# Substitutions in a nanobody directed at a cytosolic protein from Bacillales

The target was a cytosolic protein from Bacillales, of which the sequence used here may represent a single domain.

Target sequence: MKTVYDVMQLLKTYGIFVYIGDRKLDLTMMVEELRELYDNNLLSIEEYGQANLILRKEISALSDSREGAGNNE

Starting nanobody (VHH), numbered sequentially rather than by an antibody scheme: EVQLVESGGGVVQPGGSLRLSCAASGSTFDIRAMYWYRQAAGIERELIATIFRSGRTRYVDSVKGRFTISRDNSENTMYLQMNSLRAEDTGLYYCAAVIRRRGIVLLYWGQGTLVTVSS

A model of the two together, with the target as the first chain:
């Protein structure tokens, strides 16, 4: 599991389809859905850790693309 | 079928307080997150506060320490307590909710409630 697409496929195996239509909100809600699956013992620590890392990297990349960042750019 | 209804907007003096409510109706049994947005004239709509199903909250810096988002025990009503209001807080305030129905996660919007802080 290496991409956001792979995480979306994982969520689909649990019947979860995130279609908000805003990239950051979609990624953020995927994190929340994964957390709930993990908390209910439906994901291994490895699956959760890999998926969460992928999503957080992508979320961080959105903030970094506004890099001018962080302070006034 | 899902409807979000805001209430509690009005006119207040600077330094005053208002409490906004957002009631969700229809098939709303799995609200994943709720949001407050605001829009001042001539400005883009801004996300200002979030509450997740877990109870975790997020705020933009301009409202931290002054605004508090919360949910009631039923989880179908969200509130925004707005304290120490300023003229720049004037705008149309929108409720939004992310709802999961049969596995499908979608965003729903209210129609907005007007807040005016008169100086």
């Amino acid at each position: 599991m290496k991409t956001v697409y792979d995480v979306m496929q994982l969520l689909k195996t649990y019947g979860i389809f995130v279609y908000i239509g805003d990239r950051k909100l979609d990624l953020t809600m995927m994190v929340e859905e994964l957390r709930e699956l993990y908390d209910n013992n439906l994901l291994s620590i490895e699956e959760y850790g890999q998926a969460n890392l992928i999503l957080r990297k992508e979320i961080s990349a959105l903030s970094d693309s506004r890099e001018g960042a962080g302070n006034n750019e | 079928e899902v409807q979000l209804v805001e209430s509690g907007g009005g006119v207040v003096q600077p330094g005053g307080s208002l409490r906004l409510s957002c009631a969700a109706s229809g098939s709303t049994f799995d609200i994943r997150a709720m949001y407050w947005y605001r829009q001042a004239a001539g400005i883009e709509r801004e996300l200002i506060a979030t509450i997740f199903r877990s109870g975790r909250t997020r705020y933009v810096d301009s409202v931290k320490g002054r605004f508090t988002i919360s949910r009631d025990n039923s989880e179908n009503t969200m509130y925004l307590q707005m304290n120490s209001l300023r003229a720049e807080d004037t705008g149309l305030y929108y409720c939004a909710a992310v709802i999961r129905r049969r596995g499908i996660v979608l965003l729903y919007w209210g129609q907005g409630t007007l807040v005016t802080v008169s100086s």

The site on the target comprised a largely hydrophobic loop (Gly15, Ile16, Phe17, Val18 and Ile20) and a helical surface (Leu25, Thr28, Met29, Glu32, Glu33 and Glu36). Each design was made from, and compared with, the best one so far, termed the reference. Every structure, and every gain, loss or lack of change in stability, was computed rather than measured.

## Tyrosine in place of Arg32 and asparagine in place of Arg56

The first design placed tyrosine at Arg32 in CDR1 and asparagine at Arg56 in CDR2. Neither arginine had assignable contacts, because the starting nanobody could not be placed reliably on the target. The pair was predicted to destabilize the complex. Placement remained uncertain, leaving no structural explanation.

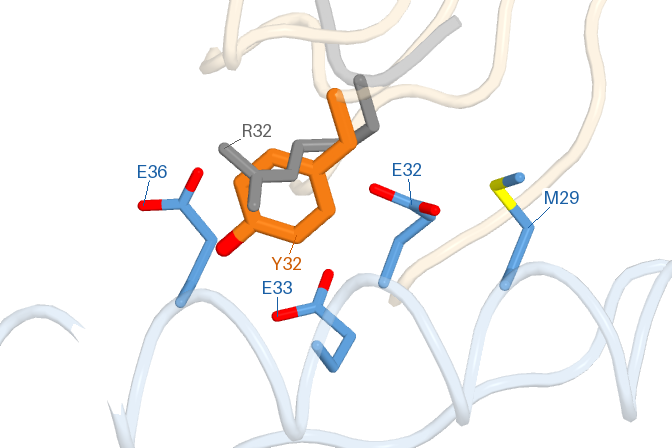
Tyrosine in place of Arg32 with target Met29, Glu32, Glu33 and Glu36; close-ups show the old side chain in gray, the new in orange and target residues in blue. In every panel, a dashed line is a polar contact in that particular model; a bond that most other predictions lack is treated as absent in the text.

## Isoleucine in place of Arg101 and phenylalanine in place of Val105

In CDR3, isoleucine replaced Arg101 and phenylalanine replaced Val105, both likewise without defined contacts. These substitutions were predicted to stabilize the complex greatly, and the design became the reference. The nanobody now had a definite position, with Phe105 against target Ile16, Phe17, Val18, Met29 and Glu33, while Ile101 made no consistent contact. A larger hydrophobic side chain bridging loop and helix plausibly anchored it, although the two substitutions were not separated.

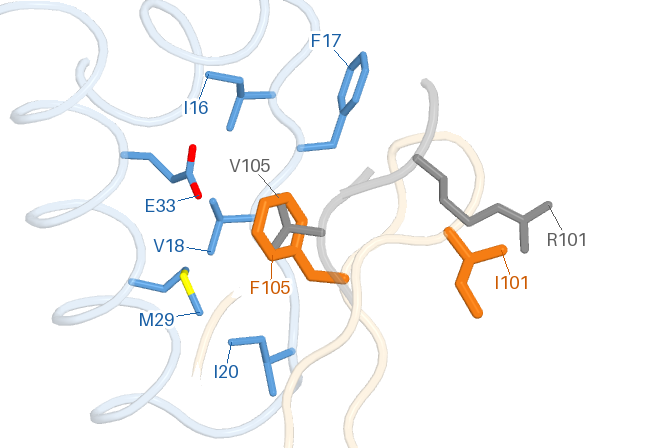
Phenylalanine in place of Val105 and isoleucine in place of Arg101, with target Ile16, Phe17, Val18, Met29 and Glu33.

## Serine in place of Arg56 and lysine in place of Leu107

Arg56 formed a salt bridge with target Glu32 near the like-charged target Arg35, and Leu107 rested on target Ile20 and Leu25. With serine and lysine in their respective places, the predicted complex was less stable. Ser56 only grazed Glu32, Lys107 kept both of the leucine's partners, and nanobody Arg58 met target Thr28. Either the lost bridge or the charge beside hydrophobic residues could have been responsible.

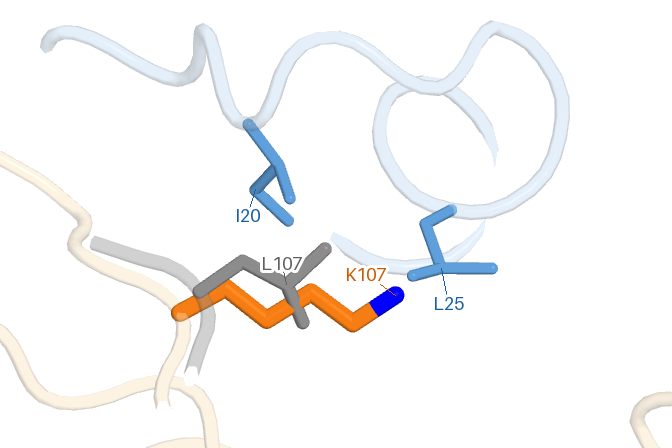
Lysine in place of Leu107, with target Ile20 and Leu25.

## Arginine in place of Phe52 and leucine in place of Phe105

Arginine replaced Phe52 of CDR2, which lay against target Thr28 and Glu32, and leucine replaced Phe105, which spanned the target's loop and helix. The combination was predicted to destabilize the complex. The nanobody shifted, with Arg52 forming a salt bridge to Glu32 and Leu105 making backbone hydrogen bonds to target Phe17 and Tyr19. Losses elsewhere may have outweighed the gains: Ser54 lost its hydrogen bond to target Glu32, and Leu107 left target Leu25.

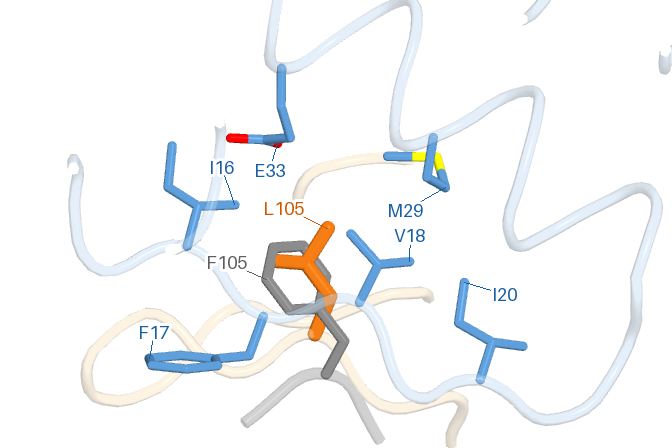
Leucine in place of Phe105, with target Ile16, Phe17, Val18, Met29 and Glu33.

## Arginine in place of Phe52 and valine in place of Phe105

The same two interfacial phenylalanines were next replaced by arginine at 52 and valine at 105. Destabilization was again predicted. In the shifted complex, Arg52 paired with target Glu32, while Val105 bonded to the target loop's backbone but did not reach Met29 or Glu33 on the helix. Nanobody Arg32 also lost its contact with Met29, suggesting that the new polar interactions did not repay the lost packing.

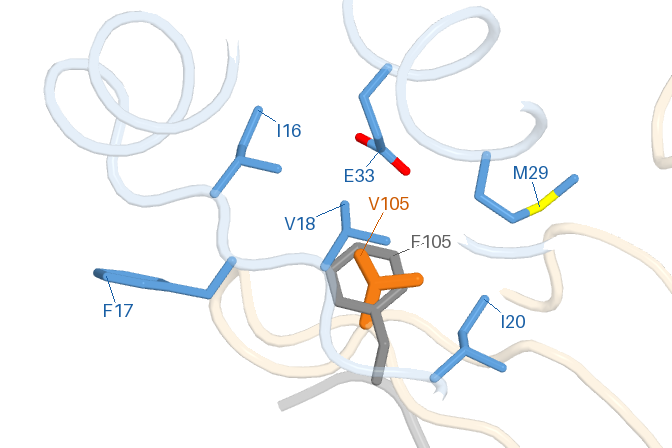
Valine in place of Phe105, with target Phe17, Val18, Met29 and Glu33.

## Leucine in place of Phe105

Leucine was then introduced alone at Phe105, between the target's loop and helix. It was predicted to stabilize the complex and was carried forward. Leu105 retained target Val18, Met29 and Glu33 and formed a backbone hydrogen bond with target Phe17. Nanobody Gly103 also bonded to the Phe17 backbone, and Ile104 settled against that residue. Arg100 exchanged a hydrogen bond to target Gly15 for a salt bridge with Glu33, while Phe52 left target Thr28.

The smaller side chain probably let CDR3 lie closer to the loop while still reaching the helix. The result also implicated Arg52 in the earlier loss with leucine.

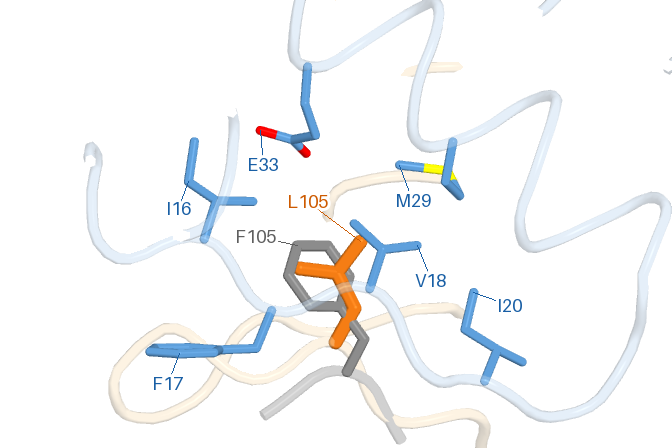
Leucine in place of Phe105, with target Phe17, Val18, Met29 and Glu33.

## Lysine in place of Arg32 and asparagine in place of Arg56

Arg32 lay on target Met29 and formed salt bridges with target Glu33 and Glu36, while Arg56 paired with target Glu32. Lysine at 32 with asparagine at 56 lowered the predicted stability. Lys32 kept both bridges but lost Met29, and neither Asn56 nor nanobody Ser54 held Glu32. Charge alone may not have sufficed at 32, although the CDR2 losses offered another explanation.

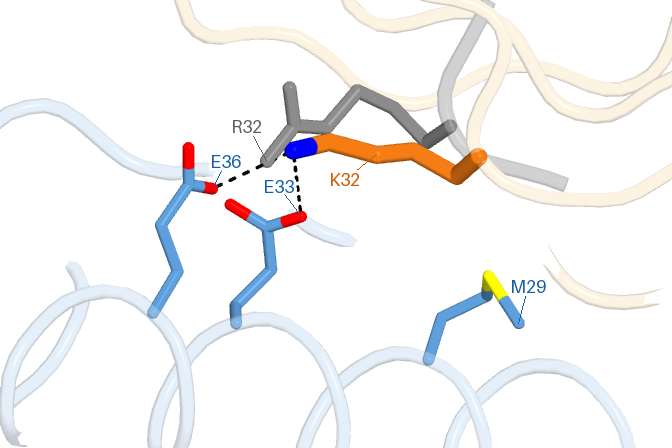
Lysine in place of Arg32, with target Met29, Glu33 and Glu36.

## Serine in place of Arg56

Serine alone replaced Arg56, the partner of target Glu32 and neighbor of target Arg35. Predicted stability was essentially unchanged, and the reference was kept. Ser56 made no persistent contact, so the arginine's attraction to Glu32 may have been offset by repulsion from Arg35. This pointed toward Lys32 in the preceding design, though asparagine need not behave like serine.

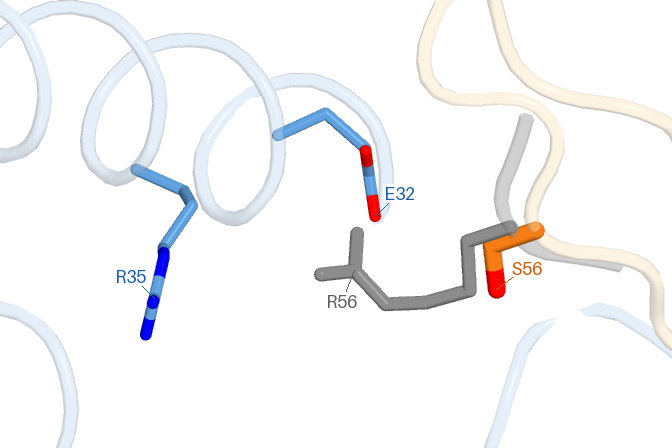
Serine in place of Arg56, with target Glu32 and Arg35.

## Lysine in place of Leu107

Leu107, which covered target Ile20 and Leu25, was changed to lysine on its own. The substitution was predicted to destabilize the complex. Lys107 touched the same residues, but nanobody Ser54 lost its hydrogen bond to target Glu32. Lysine's methylene groups can pack on such a patch, yet its charged tip was probably poorly accommodated there.

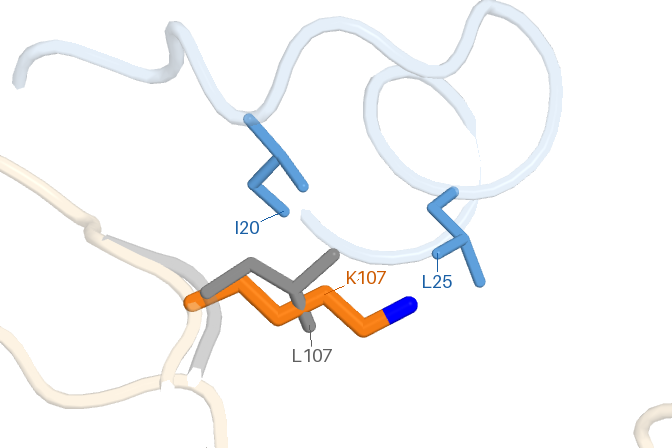
Lysine in place of Leu107, with target Ile20 and Leu25.

## Histidine in place of Arg53 and isoleucine in place of Gly103

Histidine replaced Arg53, which only brushed target Glu36, and isoleucine replaced Gly103, whose backbone bonded to target Phe17. A large destabilization was predicted. His53 remained peripheral, whereas Ile103 leaned on Phe17 without the hydrogen bond. Ile104 lost Phe17, and Arg100 lost its bridge to target Glu33. A β-branched residue may have disrupted a conformation that glycine allowed, although a contribution from histidine could not be excluded.

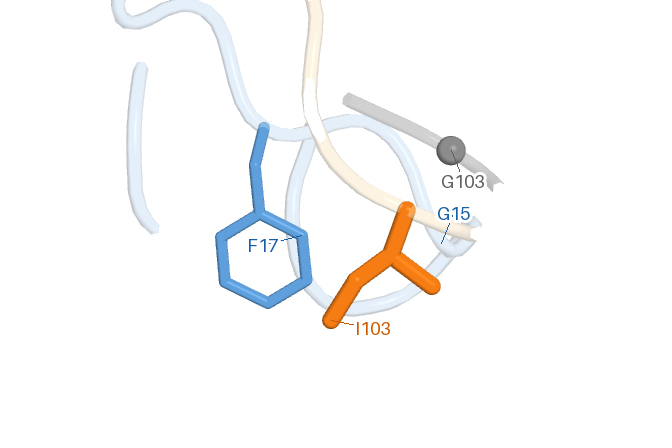
Isoleucine in place of Gly103, with target Gly15 and Phe17.

## Isoleucine in place of Thr57 and aspartate in place of Arg58

Isoleucine replaced Thr57, which had no lasting target contact, and aspartate replaced Arg58, which touched the target's terminal Asn72 and Glu73. Together they were predicted to stabilize the complex, giving a new reference. Neither new residue engaged the target consistently. However, Phe52 regained target Thr28, Arg100 added a salt bridge to target Glu36, and Arg56 no longer lay near target Arg35. The benefit thus appeared indirect and could not be assigned to either substitution.

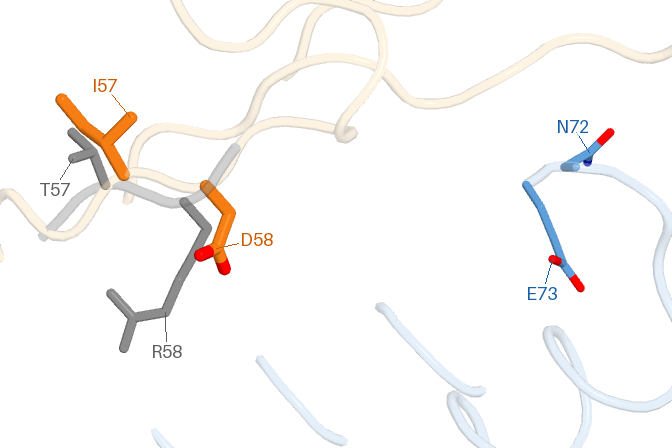
Aspartate in place of Arg58 and isoleucine in place of Thr57, with target Asn72 and Glu73.

## Valine in place of Leu105

Leu105 bonded to the backbone of target Phe17 and contacted target Val18, Met29 and Glu33. Valine in its place was predicted to destabilize the complex severely. Val105 made backbone bonds to target Phe17 and Tyr19 and lay against Phe17 and Val18, but lost both helical partners. It was probably too short to join the two halves of the site.

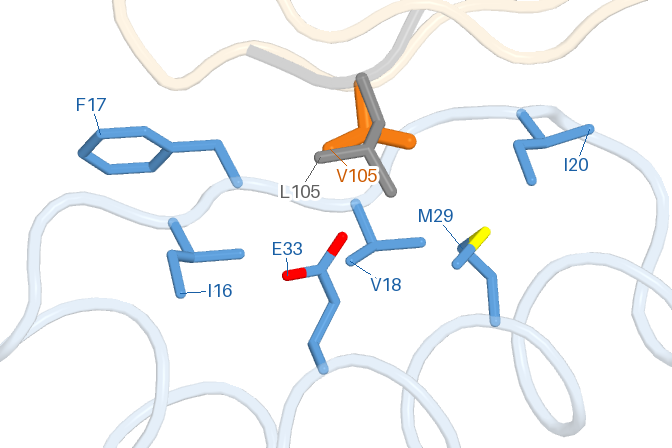
Valine in place of Leu105, with target Phe17, Val18, Met29 and Glu33.

## Phenylalanine in place of Val98

Val98 of CDR3 sat against target Ile20 and Met29. With phenylalanine there, predicted stability fell sharply, and the nanobody could no longer be positioned with confidence. The space may have been too small for an aromatic ring, but no reliable contacts were available to confirm this.

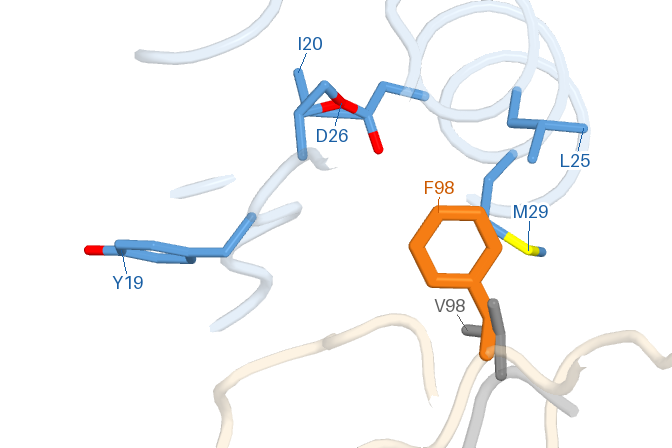
Phenylalanine in place of Val98, with target Tyr19, Ile20, Leu25, Asp26 and Met29.

## Serine in place of Arg32

Serine replaced Arg32, which engaged target Met29, Glu33 and Glu36. The modelled complex was much less stable. Ser32 only skimmed Met29 and Glu33, and both salt bridges disappeared. A new bridge from nanobody Arg53 to Glu36 apparently could not replace the combination of reach, packing and charge at 32.

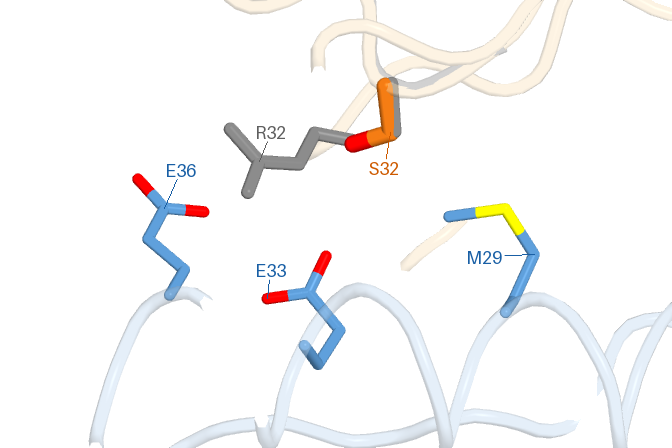
Serine in place of Arg32, with target Met29, Glu33 and Glu36.

## Lysine in place of Arg56 and leucine in place of Val98

Lysine replaced Arg56, opposite target Glu32, and leucine replaced Val98, beside target Ile20 and Met29. The pair was predicted to destabilize the complex strongly, and no dependable binding geometry remained. Since position 56 had tolerated serine and position 98 had not tolerated phenylalanine, added bulk at 98 was the likelier, though unproven, cause.

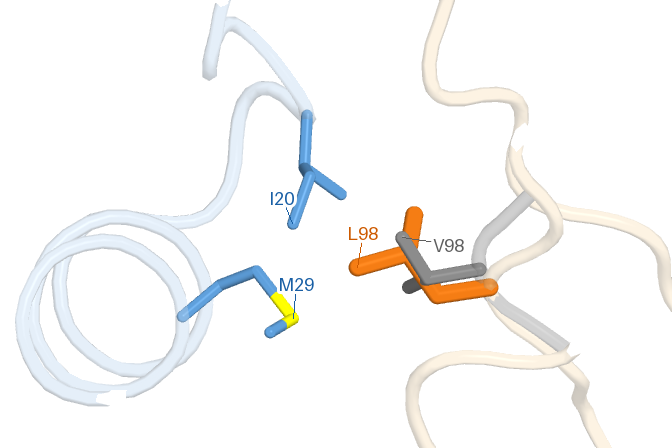
Leucine in place of Val98, with target Ile20 and Met29.

## Serine in place of Arg100

Arg100 formed salt bridges with target Glu33 and Glu36. Serine in its place was predicted to destabilize the complex. Ser100 had no regular target contact, and nanobody Arg53 took up Glu36. The acidic surface seemed to favor this arginine too, although the penalty was smaller than for serine at 32.

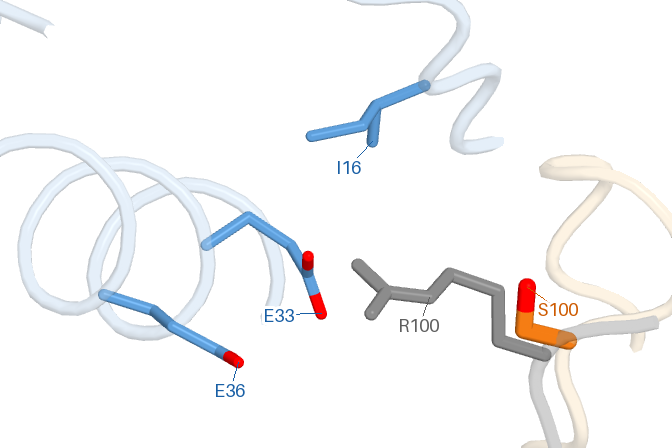
Serine in place of Arg100, with target Ile16, Glu33 and Glu36.

## Proline in place of Ala33 and valine in place of Leu105

Proline replaced nanobody Ala33, which lightly touched target Met29, and valine replaced Leu105, the link between the target's loop and helix. Predicted stability dropped steeply, and the nanobody's position became uncertain. Valine alone had been costly; proline may also have distorted CDR1, but its share was unknown.

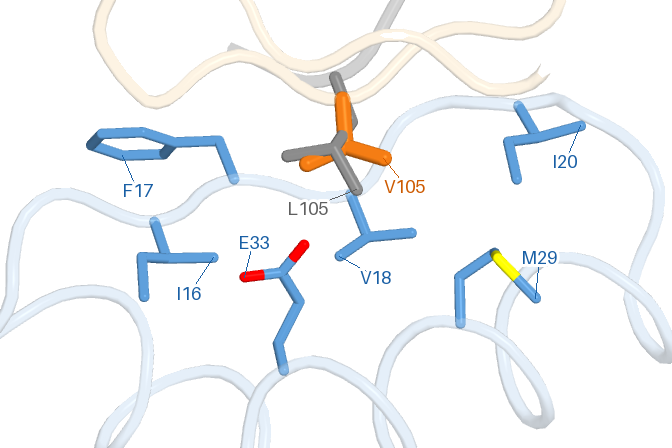
Valine in place of Leu105, with target Phe17, Val18, Met29 and Glu33.

## Valine in place of Leu105 and threonine in place of Leu106

Valine at the bridging Leu105 was also combined with threonine at Leu106, which had no sustained target contact. This design was predicted to destabilize the complex greatly. Val105 held the target loop and reached Met29 but not Glu33, while Thr106 scarcely met target Tyr19 and Ile20. Phe52 lost target Thr28 and Leu107 lost target Leu25, suggesting a looser fit along the helix.

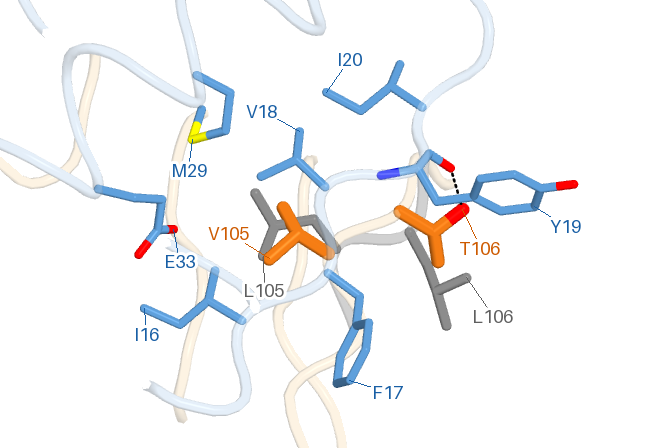
Valine in place of Leu105 and threonine in place of Leu106, with target Phe17, Val18, Tyr19, Ile20, Met29 and Glu33.

## The resulting nanobody and the preferences of the site

The best design carried isoleucine in place of Thr57, aspartate in place of Arg58, isoleucine in place of Arg101 and leucine in place of Val105. Its complex was predicted to be far more stable than that of the starting nanobody, with a confidently modelled interface.

Final sequence: EVQLVESGGGVVQPGGSLRLSCAASGSTFDIRAMYWYRQAAGIERELIATIFRSGRIDYVDSVKGRFTISRDNSENTMYLQMNSLRAEDTGLYYCAAVIRIRGILLLYWGQGTLVTVSS

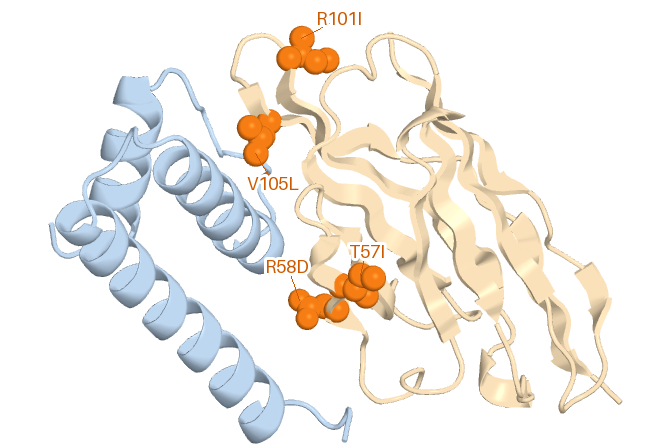
The whole final complex, with the target in pale blue, the nanobody in pale orange and side chains differing from the start as orange spheres.

The predictions favored a binder that joined the target's loop to its helix through hydrophobic side chains of the proper size. At nanobody position 105, leucine was preferred to phenylalanine and strongly preferred to valine. A compact valine at 98 suited target Ile20 and Met29, and leucine at 107 suited target Ile20 and Leu25. Gly103 and Leu105 supplied backbone hydrogen bonds to target Phe17, with Ile104 packed alongside.

On the helix, the models favored arginines at 32 and 100 opposite target Glu33 and Glu36, and phenylalanine at 52 over target Thr28, Met29 and Glu32. Tyr35 touched target Leu25 and Ser54 bonded to target Glu32, but neither was varied, and the Arg56 salt bridge was dispensable when tested alone. Isoleucine at 57 with aspartate at 58 was favored without steady contact.

The predictions argued against serine at 32 or 100, valine at 105, phenylalanine at 98 and lysine at 107. Less directly, since the evidence came from paired substitutions, they also disfavored lysine at 32, arginine at 52, leucine at 98 and isoleucine at 103.